# Substitutions in a nanobody against a bacterial bAvd-like domain-containing protein

Target sequence: MAQAEHLPIYKASYDLCLYLEQVVQGFSRYHKYSLGADLRDGARRVLKLVVRANSRRDKAPVLLEIREEAEELKVVLRLCQDVKAFPNFNSFEHAIRQMTEIAKQNEGWLKSQRQDHGQSRRAMPEGPATPGVP

Starting nanobody (VHH) sequence: EVQLVESGGGLVQPGRSLTLSCAASGFTVSTYAMTWYRQAPGKQRELVAFIFRKTTYYADSVKGRFTISRDNAKNSIYLQMNSLRPEDTALYYCAALKRGGDIERGDAQYWGQGTQVTVSS

Here is the predicted structure of the unmutated complex.
Amino acid sequence: MAQAEHLPIYKASYDLCLYLEQVVQGFSRYHKYSLGADLRDGARRVLKLVVRANSRRDKAPVLLEIREEAEELKVVLRLCQDVKAFPNFNSFEHAIRQMTEIAKQNEGWLKSQRQDHGQSRRAMPEGPATPGVP
Amino acid sequence: EVQLVESGGGLVQPGRSLTLSCAASGFTVSTYAMTWYRQAPGKQRELVAFIFRKTTYYADSVKGRFTISRDNAKNSIYLQMNSLRPEDTALYYCAALKRGGDIERGDAQYWGQGTQVTVSS
């Protein structure tokens, strides 16, 4: 078994997948199979990318991909809240807080990877106008 | 200078189709969550469609009839509107959303001027 499961970011990503499986079951039928599916699929992609990053020597390309997926997932979470797919604010707040923590850990991992490899350039900054939570 | 320029609006009969275009300059559409909003006279502006990366969303009233798309080479987004109804009559706006902005309320960083769609009623 790969050591990915011992990483804090792996546990955070796995827990988000479990949480969204449960929360999306409570979405209305209209949202469950559209935005709800997008949330579940997005969280699983992040988890898969965490595993892939752990298996690579040069992790930076994969960690940048995690950054992009995390940014998109935060936008979709906000969209779900805005269209009232979540049953209450607390369920949204928990999901967005979890995703934000994953993103924070990914940035720390990327920084660590660059120091270890002596990279000559920084990762691309976040895009200028991605909707999120305040 | 940043601009969003909508085109393709017009007068059409119910049941017909129309394609709206939104050409962007001064920024790259693929890095933004892009939206179409519409506002009919005397009504609140409403979200019609949303696109960001591989995610799209449609208001319930247009789902199955409208399709949003993005062409990165032309730095543009589109709204294909099929099976048009009189209630689709509105001024349609393209927008690039602010980071952290409220999507449904239209908290946009950049707005187009709007293009009128009128479906004979």

The site on the bAvd-like protein was a helical surface. Target residues Leu35, Val75, Val76, Leu79 and Val83 formed a hydrophobic patch, bordered by Tyr30, His31 and acidic residues including Glu68, Glu69, Glu71, Glu72 and Asp82. The nanobody approached mainly through CDR2 and CDR3. Residues are numbered sequentially along each chain, not by an antibody scheme.

All structures and outcomes here were computed rather than measured. Each step altered the best nanobody so far, called the baseline, and was compared with it.

## Step 1: R53H and K54G

In CDR2, binder Arg53 formed salt bridges with target Glu68, Glu69 and Glu72, and binder Lys54 with the latter two. With histidine and glycine in their places, the variant was predicted to bind more weakly and was dropped. It could not be placed reliably on the target, but removing two positive charges probably weakened attraction to the acidic cluster.

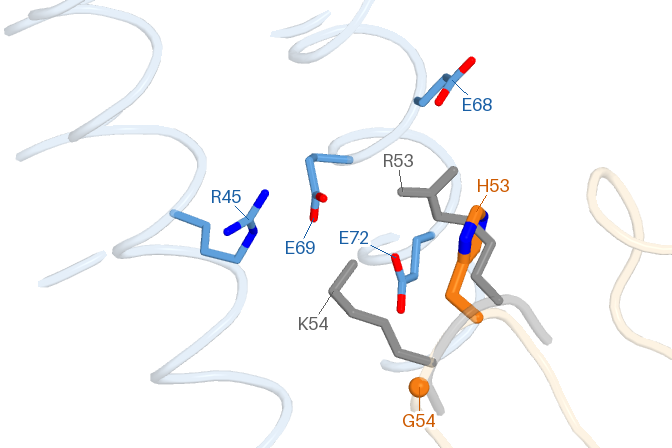
R53H and K54G are shown with target Arg45, Glu68, Glu69 and Glu72, with old side chains gray, new ones orange and target residues blue. Here and below, any dashes link polar atoms that lie close in one sampled model; some don't hold up in repeat predictions, and the text doesn't count them.

## Step 2: I103V

Binder Ile103 in CDR3 rested against target Arg78 and Leu79 and made a backbone hydrogen bond to Asp82. Shortening it to valine was predicted to be neutral, and isoleucine stayed. Valine lost only the contact with target Arg78, which suggested that this contact contributed little.

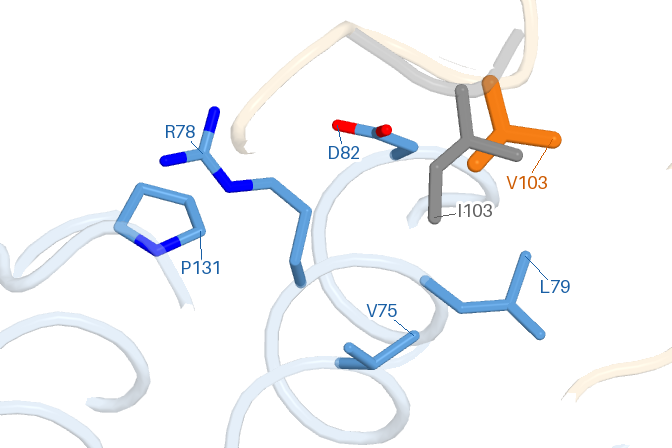
I103V is shown with target Arg78, Leu79 and Asp82.

## Step 3: Y32H, T55I and Q109D

Binder Thr55 in CDR2 hydrogen-bonded to target Glu72 and touched Val76, while binder Tyr32 and Gln109 had no consistent partners. The triple variant was expected to be a weaker binder and was set aside. Its placement was uncertain. Losing the threonine hydroxyl was a plausible cause, although the other substitutions could have acted indirectly.

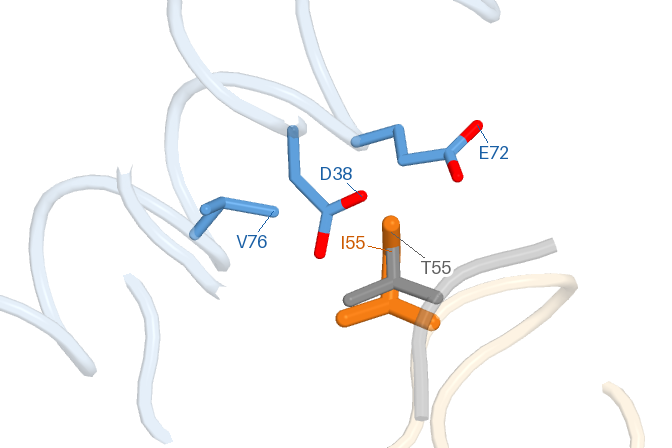
T55I is shown with target Asp38, Glu72 and Val76.

## Step 4: A33P, F50W and D102S

Binder Ala33 in CDR1 grazed target Pro131, binder Phe50 in CDR2 lay against target Val75 and Leu79, and binder Asp102 in CDR3 sat near target Asp82. The modelled interface improved, and all three substitutions entered the baseline.

Tryptophan kept the same partners, while proline brushed target Val75 and serine brushed Asp82. The nanobody shifted, bringing its Tyr57 onto target His31 and its Ile103 off target Arg78. Relief of repulsion between the two aspartates may have helped, but no substitution was tested separately here.

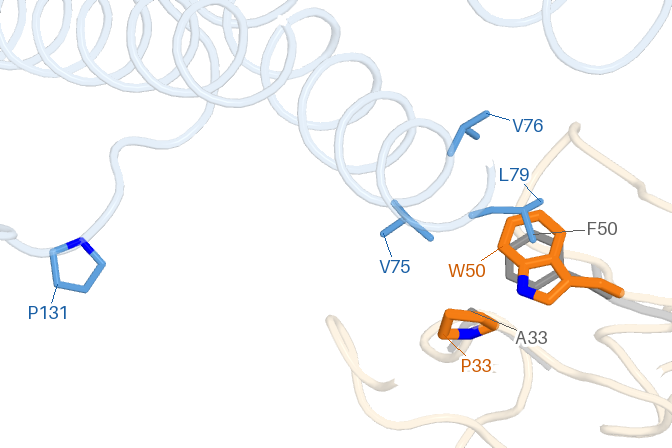
F50W and A33P are shown with target Val75, Val76, Leu79 and Pro131.

## Step 5: W50F, K54E and Y58F

Binder Trp50 contacted target Val75 and Leu79, binder Lys54 paired with target Glu69 and Glu72, and the backbone of binder Tyr58 hydrogen-bonded to target Tyr30. The combination was predicted to be strongly deleterious and was discarded. No dependable binding geometry emerged. Placing glutamate beside two target glutamates probably caused repulsion, though the three effects could not be separated.

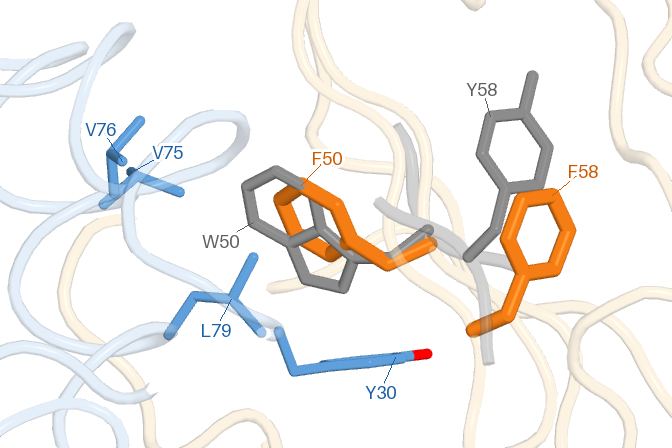
W50F and Y58F are shown with target Tyr30, Val75, Val76 and Leu79.

## Step 6: Y57M

Binder Tyr57 in CDR2 nestled among target Tyr30, His31, Leu35, Leu79 and Val83. With methionine there, the nanobody was predicted to bind far more weakly, so tyrosine stayed. The model was too uncertain to assign new contacts. A flexible hydrophobic chain apparently could not replace a broad, rigid ring.

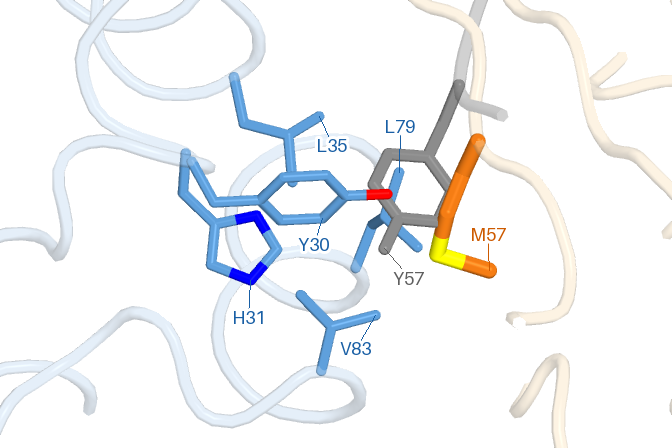
Y57M is shown with target Tyr30, His31, Leu35, Leu79 and Val83.

## Step 7: Y57P

The same binder tyrosine, spanning target Tyr30, His31 and the hydrophobic patch, was changed to proline. This variant was expected to be a much weaker binder and was not kept. It had no reliable orientation on the target. Proline removed the aromatic surface and may also have distorted the backbone.

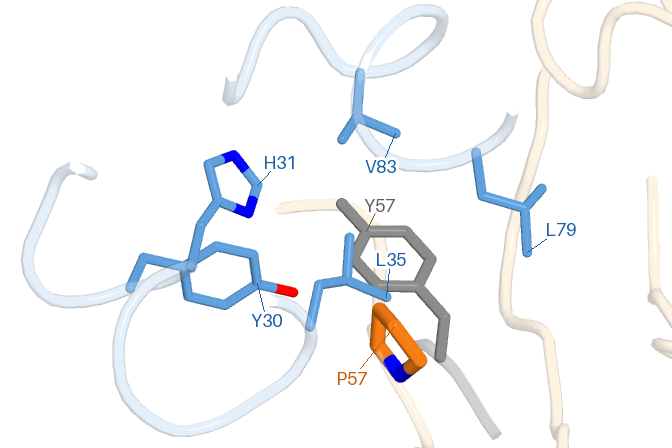
Y57P is shown with target Tyr30, His31, Leu35, Leu79 and Val83.

## Step 8: Y57M, A59M and R99K

Binder Tyr57 was replaced together with Ala59, which lightly touched target Tyr30, and CDR3 residue Arg99, which formed a salt bridge with target Glu71. The modelled interface deteriorated sharply, and the baseline stood. New contacts could not be trusted. Y57M had been very costly alone, so this result said little about its companions.

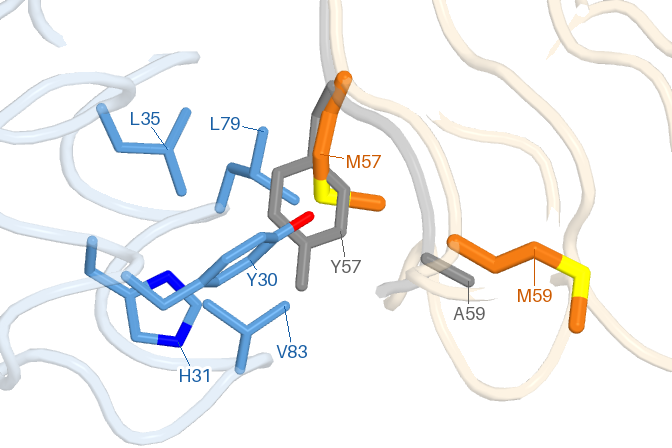
Y57M and A59M are shown with target Tyr30, His31, Leu35, Leu79 and Val83.

## Step 9: Y58M and E104N

Binder Tyr58 held target Tyr30 through a backbone hydrogen bond, and binder Glu104 in CDR3 formed a salt bridge with target Lys84. The double variant was predicted to bind more tightly and became the baseline.

Methionine preserved the backbone bond, while asparagine exchanged the salt bridge for a hydrogen bond to the backbone of target Asp82. A neutral amide may have suited the surroundings of that aspartate better than another carboxylate, although either substitution could have supplied the gain.

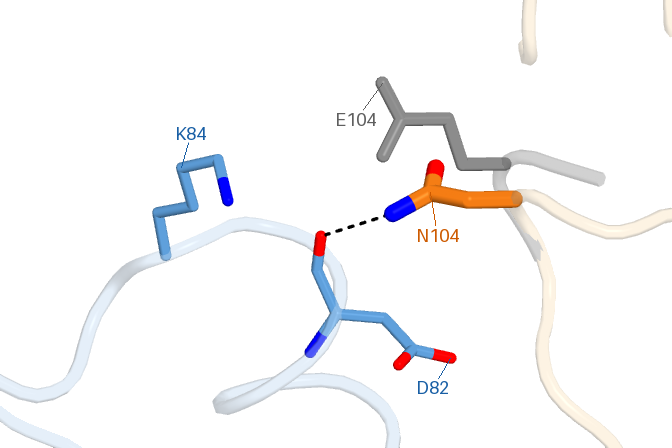
E104N is shown with target Asp82 and Lys84.

## Step 10: W50F

Binder Trp50, lying against target Val75 and Leu79, was returned to phenylalanine. This single substitution was predicted to be strongly beneficial and was carried forward.

The nanobody shifted, and its Phe50 now met target Leu35 and Leu79. Binder Pro33 gained target Leu79, and binder Phe52 gained target Val76 and Leu79. Salt bridges from binder Arg53 to target Glu68 and from binder Lys54 to target Glu69 were lost, but the lysine also escaped the like charge of target Arg45.

In this background, the smaller ring probably let neighboring residues settle onto the hydrophobic patch. The result also suggested that the changes at binder position 50 had not driven the outcomes of steps 4 and 5.

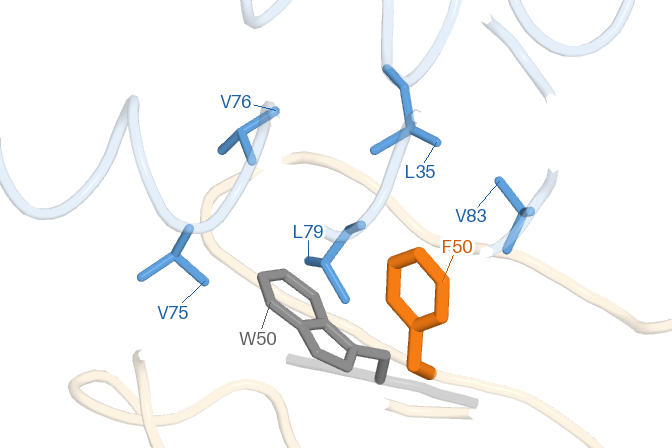
W50F is shown with target Leu35, Val75, Val76, Leu79 and Val83.

## Step 11: M58W and G100R

Binder Met58 made the backbone bond to target Tyr30, and binder Gly100 in CDR3 skimmed target Arg78. The variant was predicted to bind much more weakly and was dropped.

Tryptophan kept the backbone bond, but arginine pressed against target Arg78 and lay near Lys74, both positively charged. The nanobody moved, and its Pro33, Phe50 and Phe52 lost target Leu79, Leu35 and Val76, respectively. Charge repulsion, tryptophan's bulk or both may have displaced it.

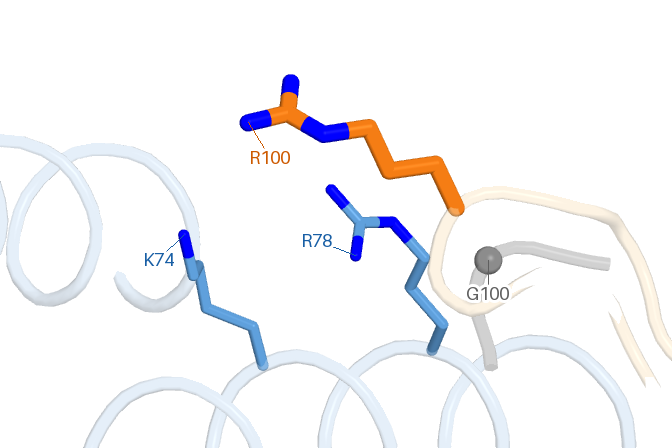
G100R is shown with target Lys74 and Arg78.

## Step 12: Y57N and R99V

Binder Tyr57 now contacted target Tyr30, His31 and Val83, while binder Arg99 paired with target Glu68 and leaned on Val75. The two substitutions together were predicted to be highly deleterious and were not adopted. No trustworthy complex was obtained. Loss of the aromatic ring fitted the earlier results, and removing the salt bridge may have added to the cost.

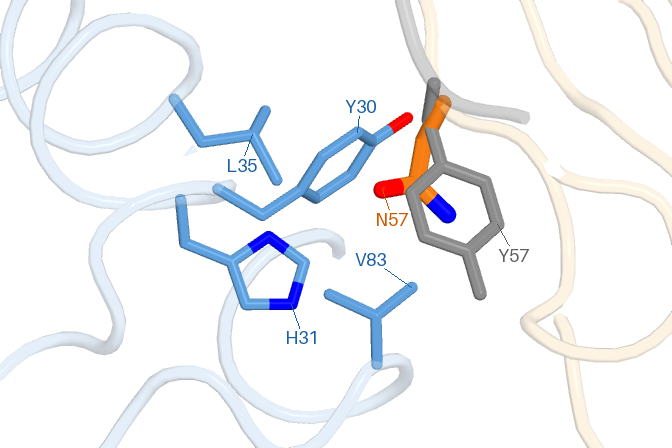
Y57N is shown with target Tyr30, His31, Leu35 and Val83.

## Step 13: F52L and R53K

Binder Phe52 covered target Glu72, Val75, Val76 and Leu79, and binder Arg53 formed salt bridges with target Asp38, Glu69 and Glu72. The modelled interface deteriorated greatly, leaving the baseline unchanged.

Leucine reached only target Glu72 and Val75, and lysine paired only with Glu72. As the nanobody shifted, its Pro33 lost target Leu79 and its Phe50 lost target Leu35. Although both substitutions were conservative, leucine probably lacked the ring's reach, and lysine the ability of arginine's broad guanidinium group to bridge several carboxylates.

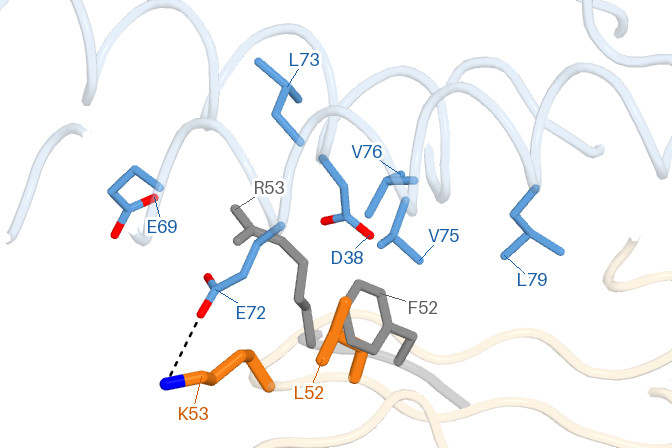
R53K and F52L are shown with target Asp38, Glu69, Glu72, Val75, Val76 and Leu79.

## Step 14: F52Y and M58W

Binder Phe52, on the hydrophobic patch, gained a hydroxyl, and binder Met58, backbone-bonded to target Tyr30, became tryptophan. The variant was expected to be a far weaker binder and was discarded.

The backbone bond survived, but tyrosine lost target Val76 and Leu79, and a shift again reduced the packing of binder Pro33 and Phe50. A hydroxyl may have been poorly tolerated on this nonpolar surface. However, M58W was also present in step 11 and could have contributed both times.

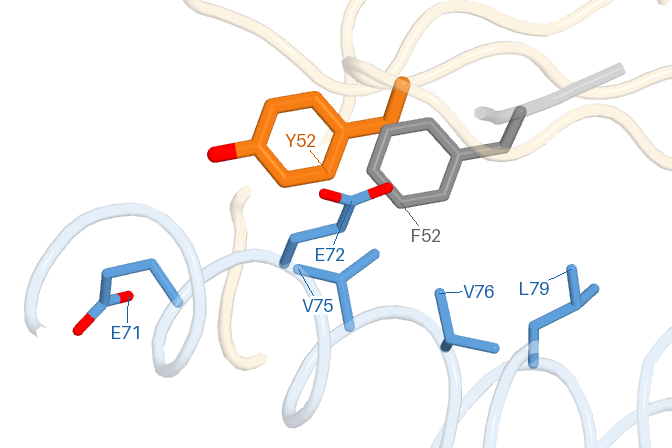
F52Y is shown with target Glu71, Glu72, Val75, Val76 and Leu79.

## Step 15: F52L and M58D

Binder Phe52 on the hydrophobic patch became leucine, and binder Met58 beside target Tyr30 became aspartate. The nanobody was predicted to bind far more weakly, and the baseline was retained.

Aspartate kept the backbone bond, while leucine again missed target Val76 and Leu79. In the shifted complex, binder Pro33, Phe50 and Arg53 lost packing against target Leu79, Leu35 and Asp38, respectively. The recurring pattern suggested that binder Phe52 helped seat the nanobody, although it was never replaced alone.

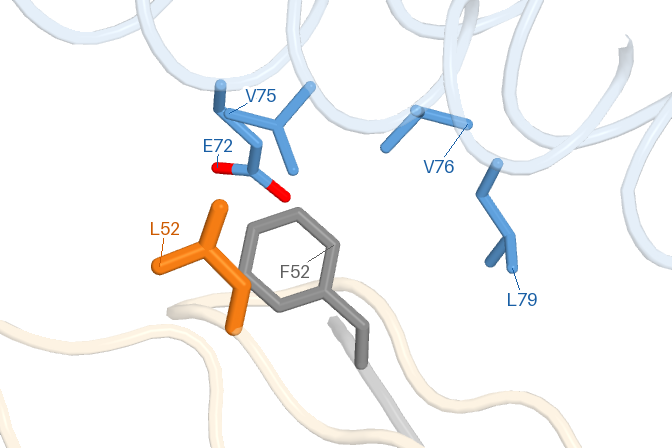
F52L is shown with target Glu72, Val75, Val76 and Leu79.

## The resulting design

The best design was the baseline from step 10: EVQLVESGGGLVQPGRSLTLSCAASGFTVSTYPMTWYRQAPGKQRELVAFIFRKTTYMADSVKGRFTISRDNAKNSIYLQMNSLRPEDTALYYCAALKRGGSINRGDAQYWGQGTQVTVSS

It carried A33P, Y58M, D102S and E104N, with position 50 back at phenylalanine. Its interface was modelled with confidence, and it was expected to be a much stronger binder than the starting nanobody.

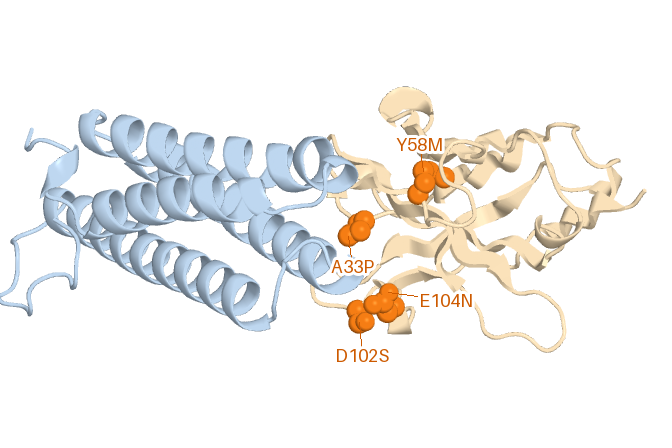
The whole final complex is shown with the target pale blue, the binder pale orange and side chains that differ from the start as orange spheres.

## What this target wants from a binder

The predictions favored an aromatic core in CDR2. Binder Phe50 and Phe52, joined by Pro33 from CDR1, covered target Leu35, Val75, Val76 and Leu79, while binder Tyr57 met target Tyr30, His31 and Val83. Single substitutions gave the clearest evidence, supporting tyrosine at binder position 57 and phenylalanine over tryptophan at 50.

Around this core, the favored design set positive charges against acidic residues: binder Arg53 against target Asp38, Glu69 and Glu72, binder Lys54 against target Asp41, and binder Arg99 against target Glu68. Binder Thr55 hydrogen-bonded to the backbone of target Ser34, and the backbone of binder Met58 to target Tyr30. Near target Asp82, the predictions favored neutral polar side chains at binder positions 102 and 104, with a branched hydrophobic residue between them.

The predictions argued against removing the ring at binder position 57 or enlarging the one at 50. Less certainly, because these substitutions came in combinations, they also disfavored replacing binder Phe52, Arg53 or Thr55, losing the positive charge at 54, placing tryptophan or aspartate at 58, and putting arginine at 100 beside target Lys74 and Arg78.